# Side-chain replacements in a minibinder against a staphylococcal PRD domain-containing protein

Target, a PRD domain-containing protein from Staphylococcus: MDYTRLIIISTLPKDEIGFIAMHIVNASLDENIANIYEITKIIKSMLDIVRYHFNLAINEDELNYSRFMTHLKFFSQRLISHQSLNEVTDESLLEALKQKHAKSDACVDKIADFLLKHYHHQLSNDERVYLILHIARLLK

Starting binder: DEDQAEVSVLVQRLARQRLRQFIRRRRARGEEESEEEAIRDLRRFLRELNVEIYKLIFRFLERRRSQ

Predicted complex (target, then binder):
Amino acid sequence: MDYTRLIIISTLPKDEIGFIAMHIVNASLDENIANIYEITKIIKSMLDIVRYHFNLAINEDELNYSRFMTHLKFFSQRLISHQSLNEVTDESLLEALKQKHAKSDACVDKIADFLLKHYHHQLSNDERVYLILHIARLLK
Amino acid sequence: DEDQAEVSVLVQRLARQRLRQFIRRRRARGEEESEEEAIRDLRRFLRELNVEIYKLIFRFLERRRSQ
């Protein structure tokens, strides 16, 4: 946050960081819980598709699982906020990645169908590449 | 709906608990902290709380049966 009214109060005593935290948390909880709840529902649905497609056992303590969940969270946040990415992936690049990661691509097709049916969201080429690569990394 | 309302109660309880712990920890800190370090600690707290909230909601959804 490069321009902030909070930073203008930069001479704060140490104890005031706790009061600032209290204000921020209290002010944001009611507005954000519904959004976080919906984002989490999307995360769970996509993870379930991946788990069932590959018959994966869930281990919440594994680094690969935690990393994958973080990427699903970023993806789901962008989807809910309707943020578009710059479209830089052309069709020939996408097709090459689909061939290289065919197992992951098959799973992404199921995710794409879910998002289209339930969220009316059509995956872009960039979004498909993102999901293909992170699923491929999870499987290693 | 009722599940979202229940989740809201659980999230608020978690957030209050973590906030009390953070404030207690802030009061116990020594005199050597710069303002930049204090702001970095606040940002870390908020980020970690956000992660915990997502985990809480995810576990709530995992435990819920379709019945």
């Amino acid at each position: 946050m490069d321009y902030t009214r909070l930073i203008i109060i930069s001479t704060l005593p140490k104890d005031e960081i706790g009061f600032i935290a209290m204000h921020i948390v209290n002010a944001s909880l009611d507005e954000n819980i519904a959004n976080i709840y919906e984002i989490t529902k999307i995360i769970k649905s996509m993870l379930d598709i991946v788990r069932y497609h590959f018959n994966l056992a869930i281990n919440e303590d594994e680094l690969n699982y935690s990393r994958f969940m973080t990427h699903l969270k970023f993806f789901s946040q962008r989807l809910i906020s309707h943020q578009s990415l710059n479209e830089v992936t052309d069709e020939s690049l996408l097709e090459a990645l689909k061939q290289k990661h065919a197992k992951s691509d098959a799973c992404v097709d199921k995710i794409a169908d879910f998002l289209l049916k339930h969220y009316h969201h059509q995956l872009s080429n960039d979004e498909r590449v993102y999901l293909i690569l992170h699923i491929a990394r999870l499987l290693k | 709906d009722e599940d979202q309302a229940e989740v809201s109660v659980l999230v608020q309880r978690l957030a209050r608990q973590r906030l009390r712990q953070f404030i207690r920890r802030r009061r116990a800190r020594g005199e050597e902290e710069s303002e930049e370090e204090a702001i970095r600690d606040l940002r870390r707290f908020l980020r970690e709380l956000n992660v915990e909230i997502y985990k809480l909601i995810f576990r709530f959804l995992e435990r819920r049966r379709s019945q």

The site is a helical surface of the target, largely hydrophobic from Ile17 to Leu47 but interrupted by charged residues such as Asp30 and Lys44. The 67-residue binder covers it with two helices joined by a loop. All structures and binding outcomes here come from computation, not measurement.

Each candidate is compared with the baseline, the best design so far, and its replacements are carried forward only where stated. Replaced residues always belong to the binder.

## Ala15 to Ile, Gly30 to Glu

With isoleucine in place of Ala15 and glutamate in place of Gly30, predicted binding is essentially unchanged. Position 15, in the first helix, trades target Leu29 for Val25, one hydrophobic partner for another. Loop position 30 loses its backbone hydrogen bond to target Lys14.

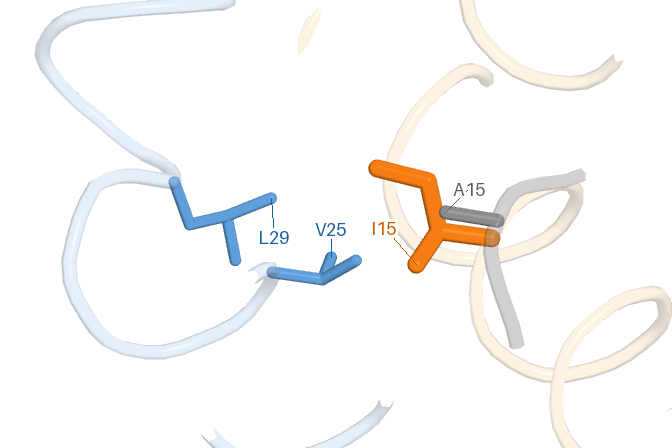
Isoleucine in place of Ala15 near target Val25 and Leu29, with the old side chain gray, the new one orange and target residues blue. Here and below, any dashes link polar atoms that lie close in one sampled model; the description keeps to bonds found in a majority of the models.

## Gln17 to Arg, Arg29 to Lys, Asn50 to Lys

Arginine in place of Gln17, with lysine in place of both Arg29 and Asn50, is predicted to impair binding. Only Asn50, in the second helix, had a steady target contact, a hydrogen bond to Lys73. Lysine cannot accept that bond and only grazes target Gln77, which may explain the decline.

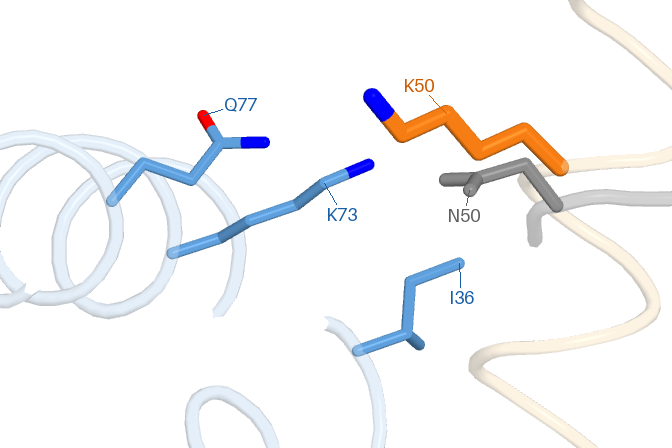
Lysine in place of Asn50, with target Ile36, Lys73 and Gln77.

## Gln12 to Leu, Leu49 to Arg, Glu62 to Ile

Predicted affinity decreases sharply with leucine in place of Gln12, arginine in place of Leu49 and isoleucine in place of Glu62. No reliable binding mode emerges. The original residues hydrogen-bonded to target Asp30, lay against Val25 and paired with Arg51, respectively. Each replacement reverses the polarity suited to its partner, so any could contribute.

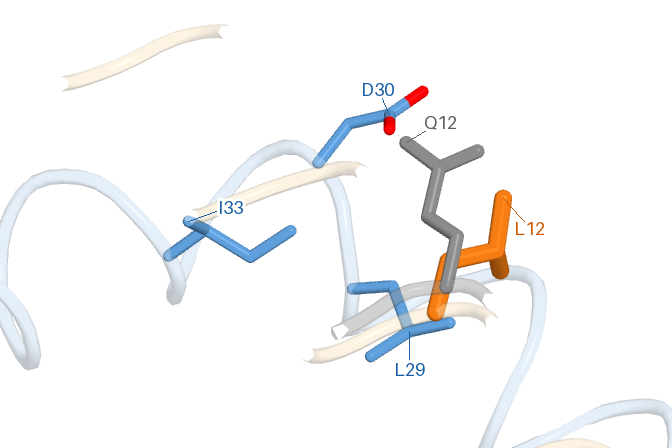
Leucine in place of Gln12, overlaid on the baseline pose, with target Leu29, Asp30 and Ile33.

## Phe22 to His, Arg26 to Pro

The candidate with histidine in place of Phe22 and proline in place of Arg26 is predicted to bind worse. Phe22 covered target Ile17, Gly18 and Ala21, and Arg26 also met Ile17. Neither replacement keeps a steady contact, and the binder shifts. Histidine is probably too polar for this patch, and proline may disturb the first helix.

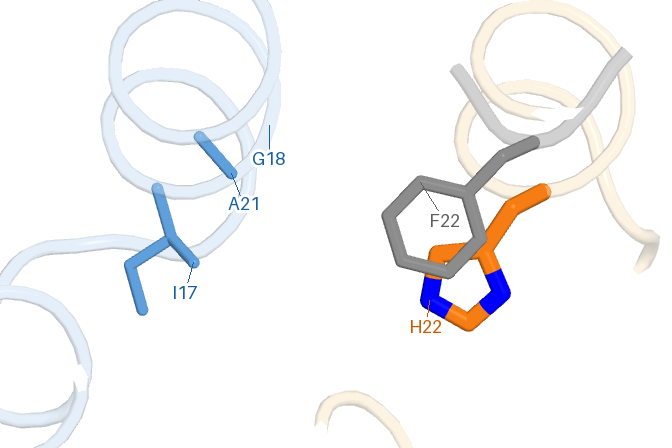
Histidine in place of Phe22, with target Ile17, Gly18 and Ala21.

## Phe22 to Tyr, Tyr54 to Gln

Tyrosine in place of Phe22, together with glutamine in place of Tyr54, is strongly disfavored by the calculation. The binder's placement becomes uncertain. Tyr54 lay against target Ile36, Ile39, Ile43 and Lys73 and hydrogen-bonded to Gln77. Glutamine probably cannot replace that ring, while the added hydroxyl at position 22 may suit its nonpolar surroundings poorly.

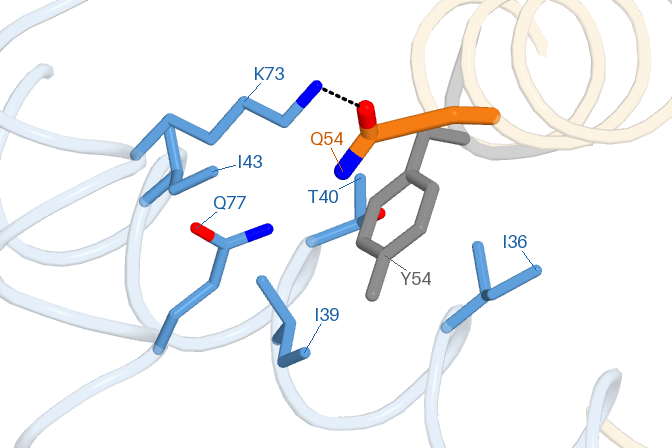
Glutamine in place of Tyr54, with target Ile36, Ile39, Ile43, Lys73 and Gln77.

## Gln12 to Arg, Arg29 to Lys

With arginine in place of Gln12 and lysine in place of Arg29, predicted affinity increases. The hydrogen bond to target Asp30 becomes a salt bridge, and arginine's long chain also rests on Leu29 and Ile33. Loop position 29 still has no steady partner, making Arg12 the likelier cause. Both replacements enter the baseline.

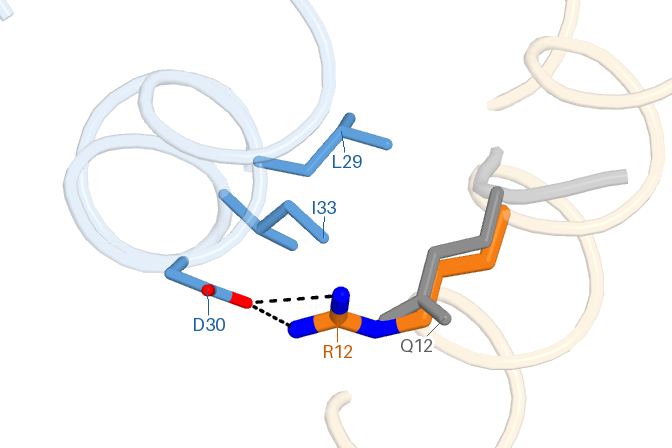
Arginine in place of Gln12, with target Leu29, Asp30 and Ile33.

## Arg26 to Gln, Arg40 to Gly

Glutamine in place of Arg26 and glycine in place of Arg40 leave predicted binding about the same. Arg26 rested on target Ile17, whereas glutamine only brushes Ile17 and Lys14. Position 40 has no steady partner either way. Neither arginine appears essential.

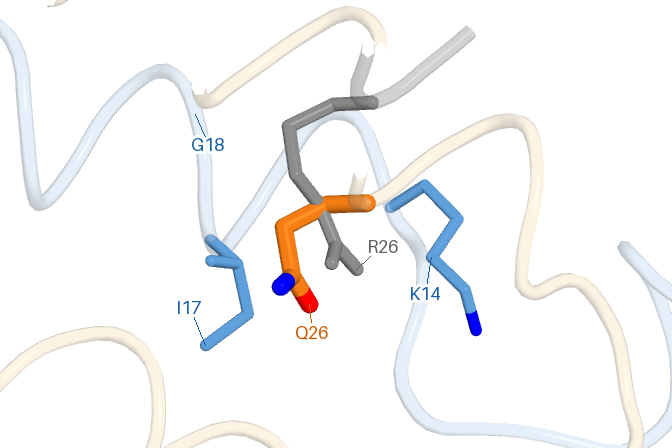
Glutamine in place of Arg26, with target Lys14, Ile17 and Gly18.

## Ala38 to Trp, Leu49 to Met, Phe58 to Asn

Tryptophan in place of Ala38, methionine in place of Leu49 and asparagine in place of Phe58 are predicted to impair binding severely. The model finds no dependable arrangement. Phe58 contacted target Thr40, Lys44, Leu47 and Met69, a surface that small, polar asparagine is unlikely to cover. Tryptophan may also crowd target Ile17, and methionine alters the residue facing Val25.

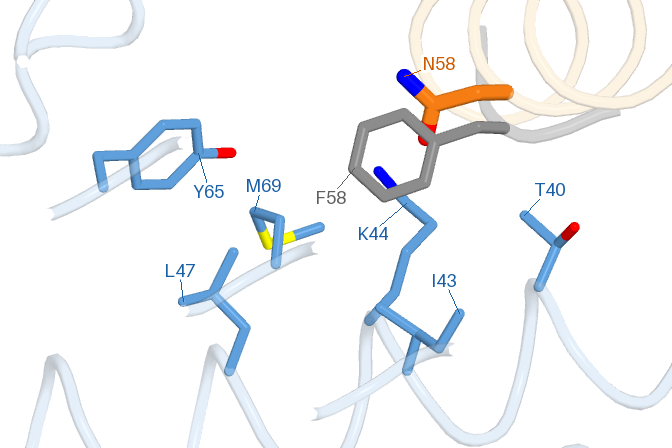
Asparagine in place of Phe58, with target Thr40, Lys44, Leu47 and Met69.

## Glu33 to Asp, Arg43 to Lys

With aspartate in place of Glu33 and lysine in place of Arg43, predicted affinity hardly moves. Loop position 33, previously unengaged, gains a salt bridge and a backbone hydrogen bond to target Lys14, while position 43 stays uninvolved. Binder Arg59 loses its salt bridge to target Glu60, possibly offsetting the gain.

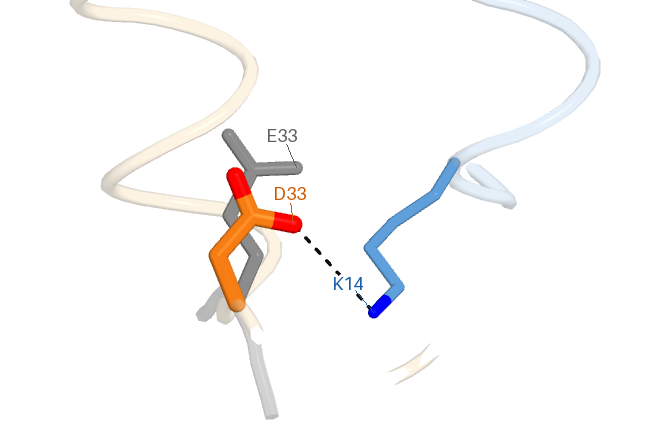
Aspartate in place of Glu33, with target Lys14.

## Ile23 to Val, Glu33 to Gln, Leu61 to Phe

Predicted binding is greatly reduced with valine in place of Ile23, glutamine in place of Glu33 and phenylalanine in place of Leu61. Valine largely withdraws from target Gly18, and glutamine gains a backbone hydrogen bond to Lys14. Phenylalanine keeps leucine's target partners, Tyr37, Thr40, Lys41 and Lys44, but its bulk may disturb the second helix's fit: binder Asn50 loses target Lys73, and Phe58 loses target Leu47. The contacts do not fully explain so large a drop.

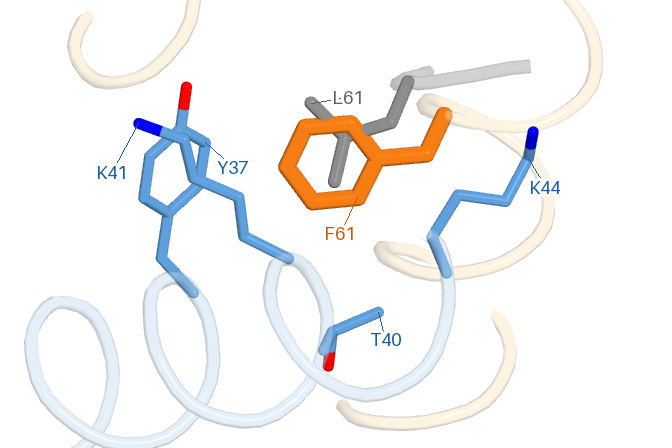
Phenylalanine in place of Leu61, with target Tyr37, Thr40, Lys41 and Lys44.

## Ser8 to Asp, Val9 to Arg, Arg65 to Asp

The calculation favors the candidate with aspartate in place of Ser8, arginine in place of Val9 and aspartate in place of Arg65. Position 8 stays against target Ile33, and position 9 has no steady partner. Near the end of the second helix, Arg65 faced the like charge of target Lys44, with which aspartate now forms a salt bridge. This reversal plausibly helps despite nearby target Asp48, though it is not tested alone. All three replacements carry forward.

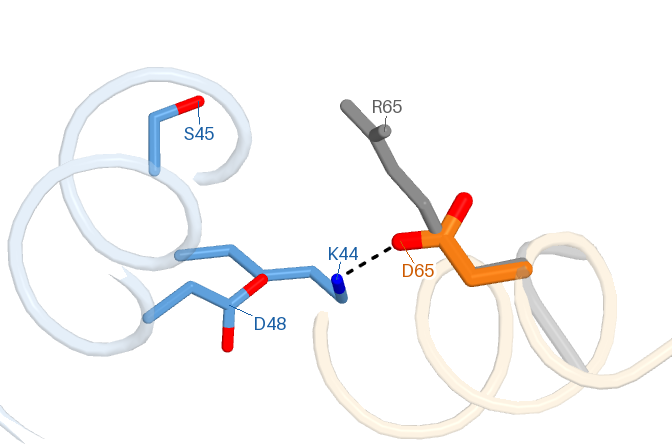
Aspartate in place of Arg65, with target Lys44, Ser45 and Asp48.

## Phe22 to Leu, Ile57 to Phe, Glu62 to Lys

Leucine in place of Phe22, phenylalanine in place of Ile57 and lysine in place of Glu62 give a candidate predicted to bind much worse. Its position on the target is unresolved. Leucine removes the ring over target Ile17 and Ala21, and phenylalanine may overfill the space beside Ile36, Tyr37 and Thr40. Lysine could repel target Lys44 and Arg51, both former partners of Glu62.

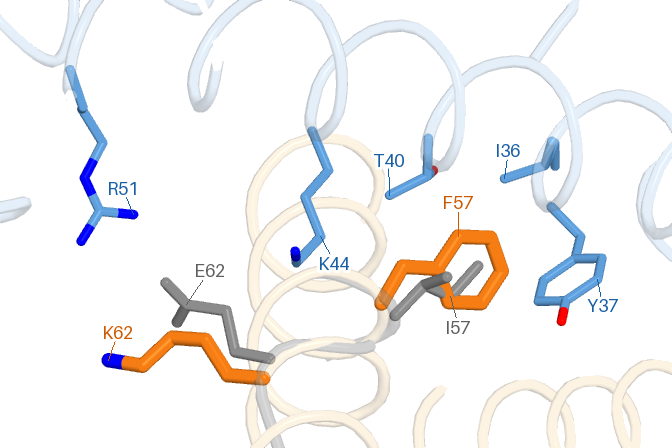
Phenylalanine in place of Ile57 and lysine in place of Glu62, overlaid on the baseline pose, with target Ile36, Tyr37, Thr40, Lys44 and Arg51.

## Gln4 to Leu, Glu48 to Gln

Leucine in place of Gln4 and glutamine in place of Glu48 are predicted to improve binding. At the start of the first helix, baseline Gln4 met only target Tyr37, whereas leucine also reaches Ala34. A nonpolar side chain probably suits these partners better, and position 48 has no steady contact in either form. The baseline takes both replacements.

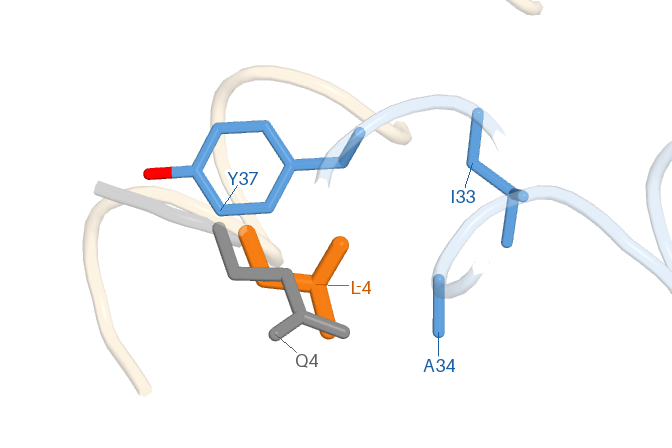
Leucine in place of Gln4, with target Ile33, Ala34 and Tyr37.

## Leu19 to Ile, Leu42 to Val

Predicted binding is about level with isoleucine in place of Leu19 and valine in place of Leu42. Position 19 keeps target Met22 and Val25 but loses Ala21, and the shorter valine only skims Ile17 and Ala21. This patch seems to tolerate modest aliphatic changes.

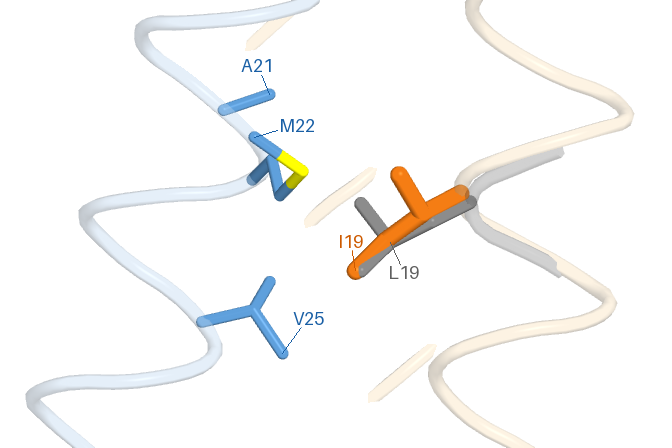
Isoleucine in place of Leu19, with target Ala21, Met22 and Val25.

## Arg12 to Tyr, Leu19 to Phe

With tyrosine in place of Arg12 and phenylalanine in place of Leu19, predicted affinity decreases steeply. The binder shifts, and position 12 leaves target Leu29 and Asp30 for Gly18 and Met22. Position 19 exchanges target Met22 for Ile24, while binder Phe22 loses target Ile17 and Gly18. The lost salt bridge and added bulk may both displace the first helix.

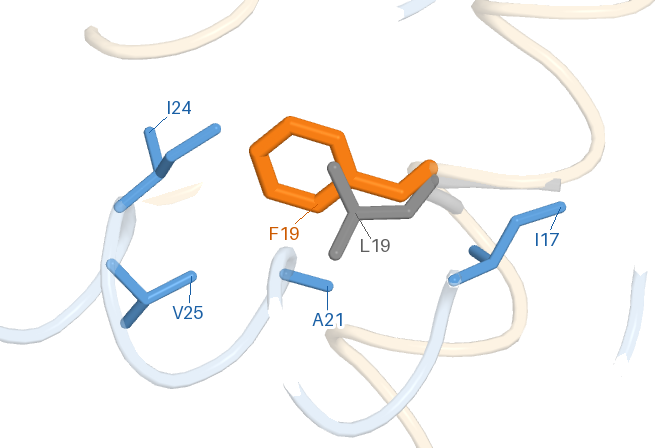
Phenylalanine in place of Leu19, with the old binder overlaid on the new pose and target Ile17, Ala21, Ile24 and Val25.

## Leu19 to Met, Glu62 to Gln

Methionine in place of Leu19 and glutamine in place of Glu62 make little difference to predicted binding. Like isoleucine, methionine retains target Met22 and Val25 without Ala21. Glutamine rests on target Lys44 as glutamate did, suggesting that this baseline does not need a charge at position 62.

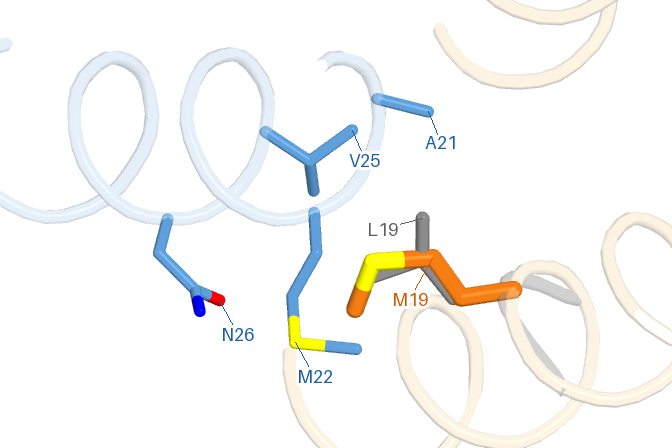
Methionine in place of Leu19, with target Ala21, Met22, Val25 and Asn26.

## Leu4 to Trp, Ile57 to Trp

Tryptophan in place of both Leu4 and Ile57 is heavily disfavored by the calculation. Trp4 spreads over target Ile33, Ile36, Tyr37 and Thr40 and hydrogen-bonds to the Ile33 backbone, while position 57 loses Tyr37. The binder moves, and its Val7 and Val11 lose their hydrophobic partners. The two large rings probably compete for the same surface.

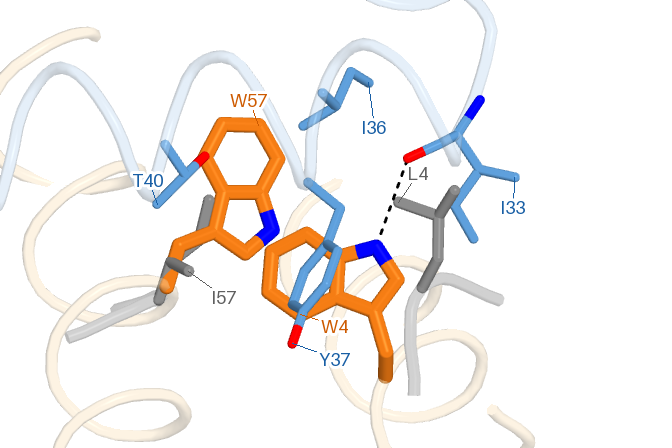
Tryptophan in place of Leu4 and Ile57, with the old binder overlaid on the new pose and target Ile33, Ile36, Tyr37 and Thr40.

## Arg12 to Tyr, Leu49 to Ile

With tyrosine in place of Arg12 and isoleucine in place of Leu49, the candidate is predicted to bind far worse. The binder shifts, Tyr12 again sits at target Gly18 and Met22, and position 49 nearly loses target Val25. The same displacement in both Tyr12 candidates suggests that giving up the Asp30 salt bridge is a shared cause.

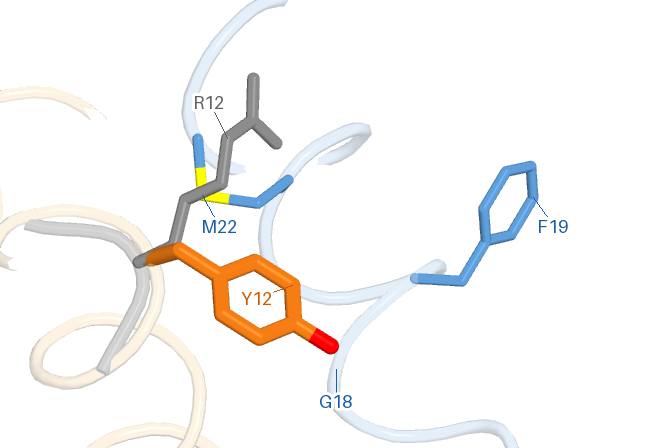
Tyrosine in place of Arg12, with the old binder overlaid on the new pose and target Gly18, Phe19 and Met22.

## The resulting design and its interface

Best design: DEDLAEVDRLVRRLARQRLRQFIRRRRAKGEEESEEEAIRDLRRFLRQLNVEIYKLIFRFLERRDSQ

This binder carries Leu4, Asp8, Arg9, Arg12, Lys29, Gln48 and Asp65. It is predicted to bind far better than the starting design, with a confidently modelled interface.

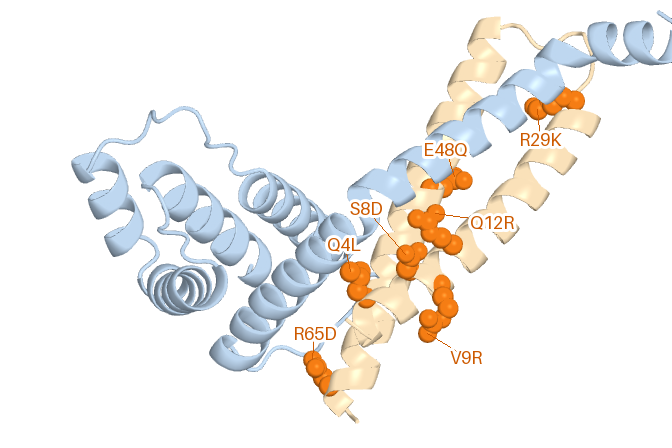
The final complex, with the target pale blue, the binder pale orange and side chains that differ from the start as orange spheres.

The predictions favor keeping the hydrophobic core, although combined replacements leave individual contributions uncertain. Binder Phe22 covers target Ile17, Gly18 and Ala21, while Tyr54 and Phe58 cover the stretch from target Ile36 to Leu47. Medium-sized aliphatic side chains suit binder positions 4, 57 and 61 around target Tyr37, and positions 19 and 49 beside target Val25.

Around that core, the calculations favor arginine at position 12 for target Asp30, aspartate at 65 for target Lys44, and asparagine at 50 for target Lys73. Added loop contacts with target Lys14 bring no evident benefit. The predictions argue against replacing the core aromatics, putting large rings at positions 4, 12, 19, 57 or 61, and placing positive charge beside the target's Lys44, Arg51 or Lys73.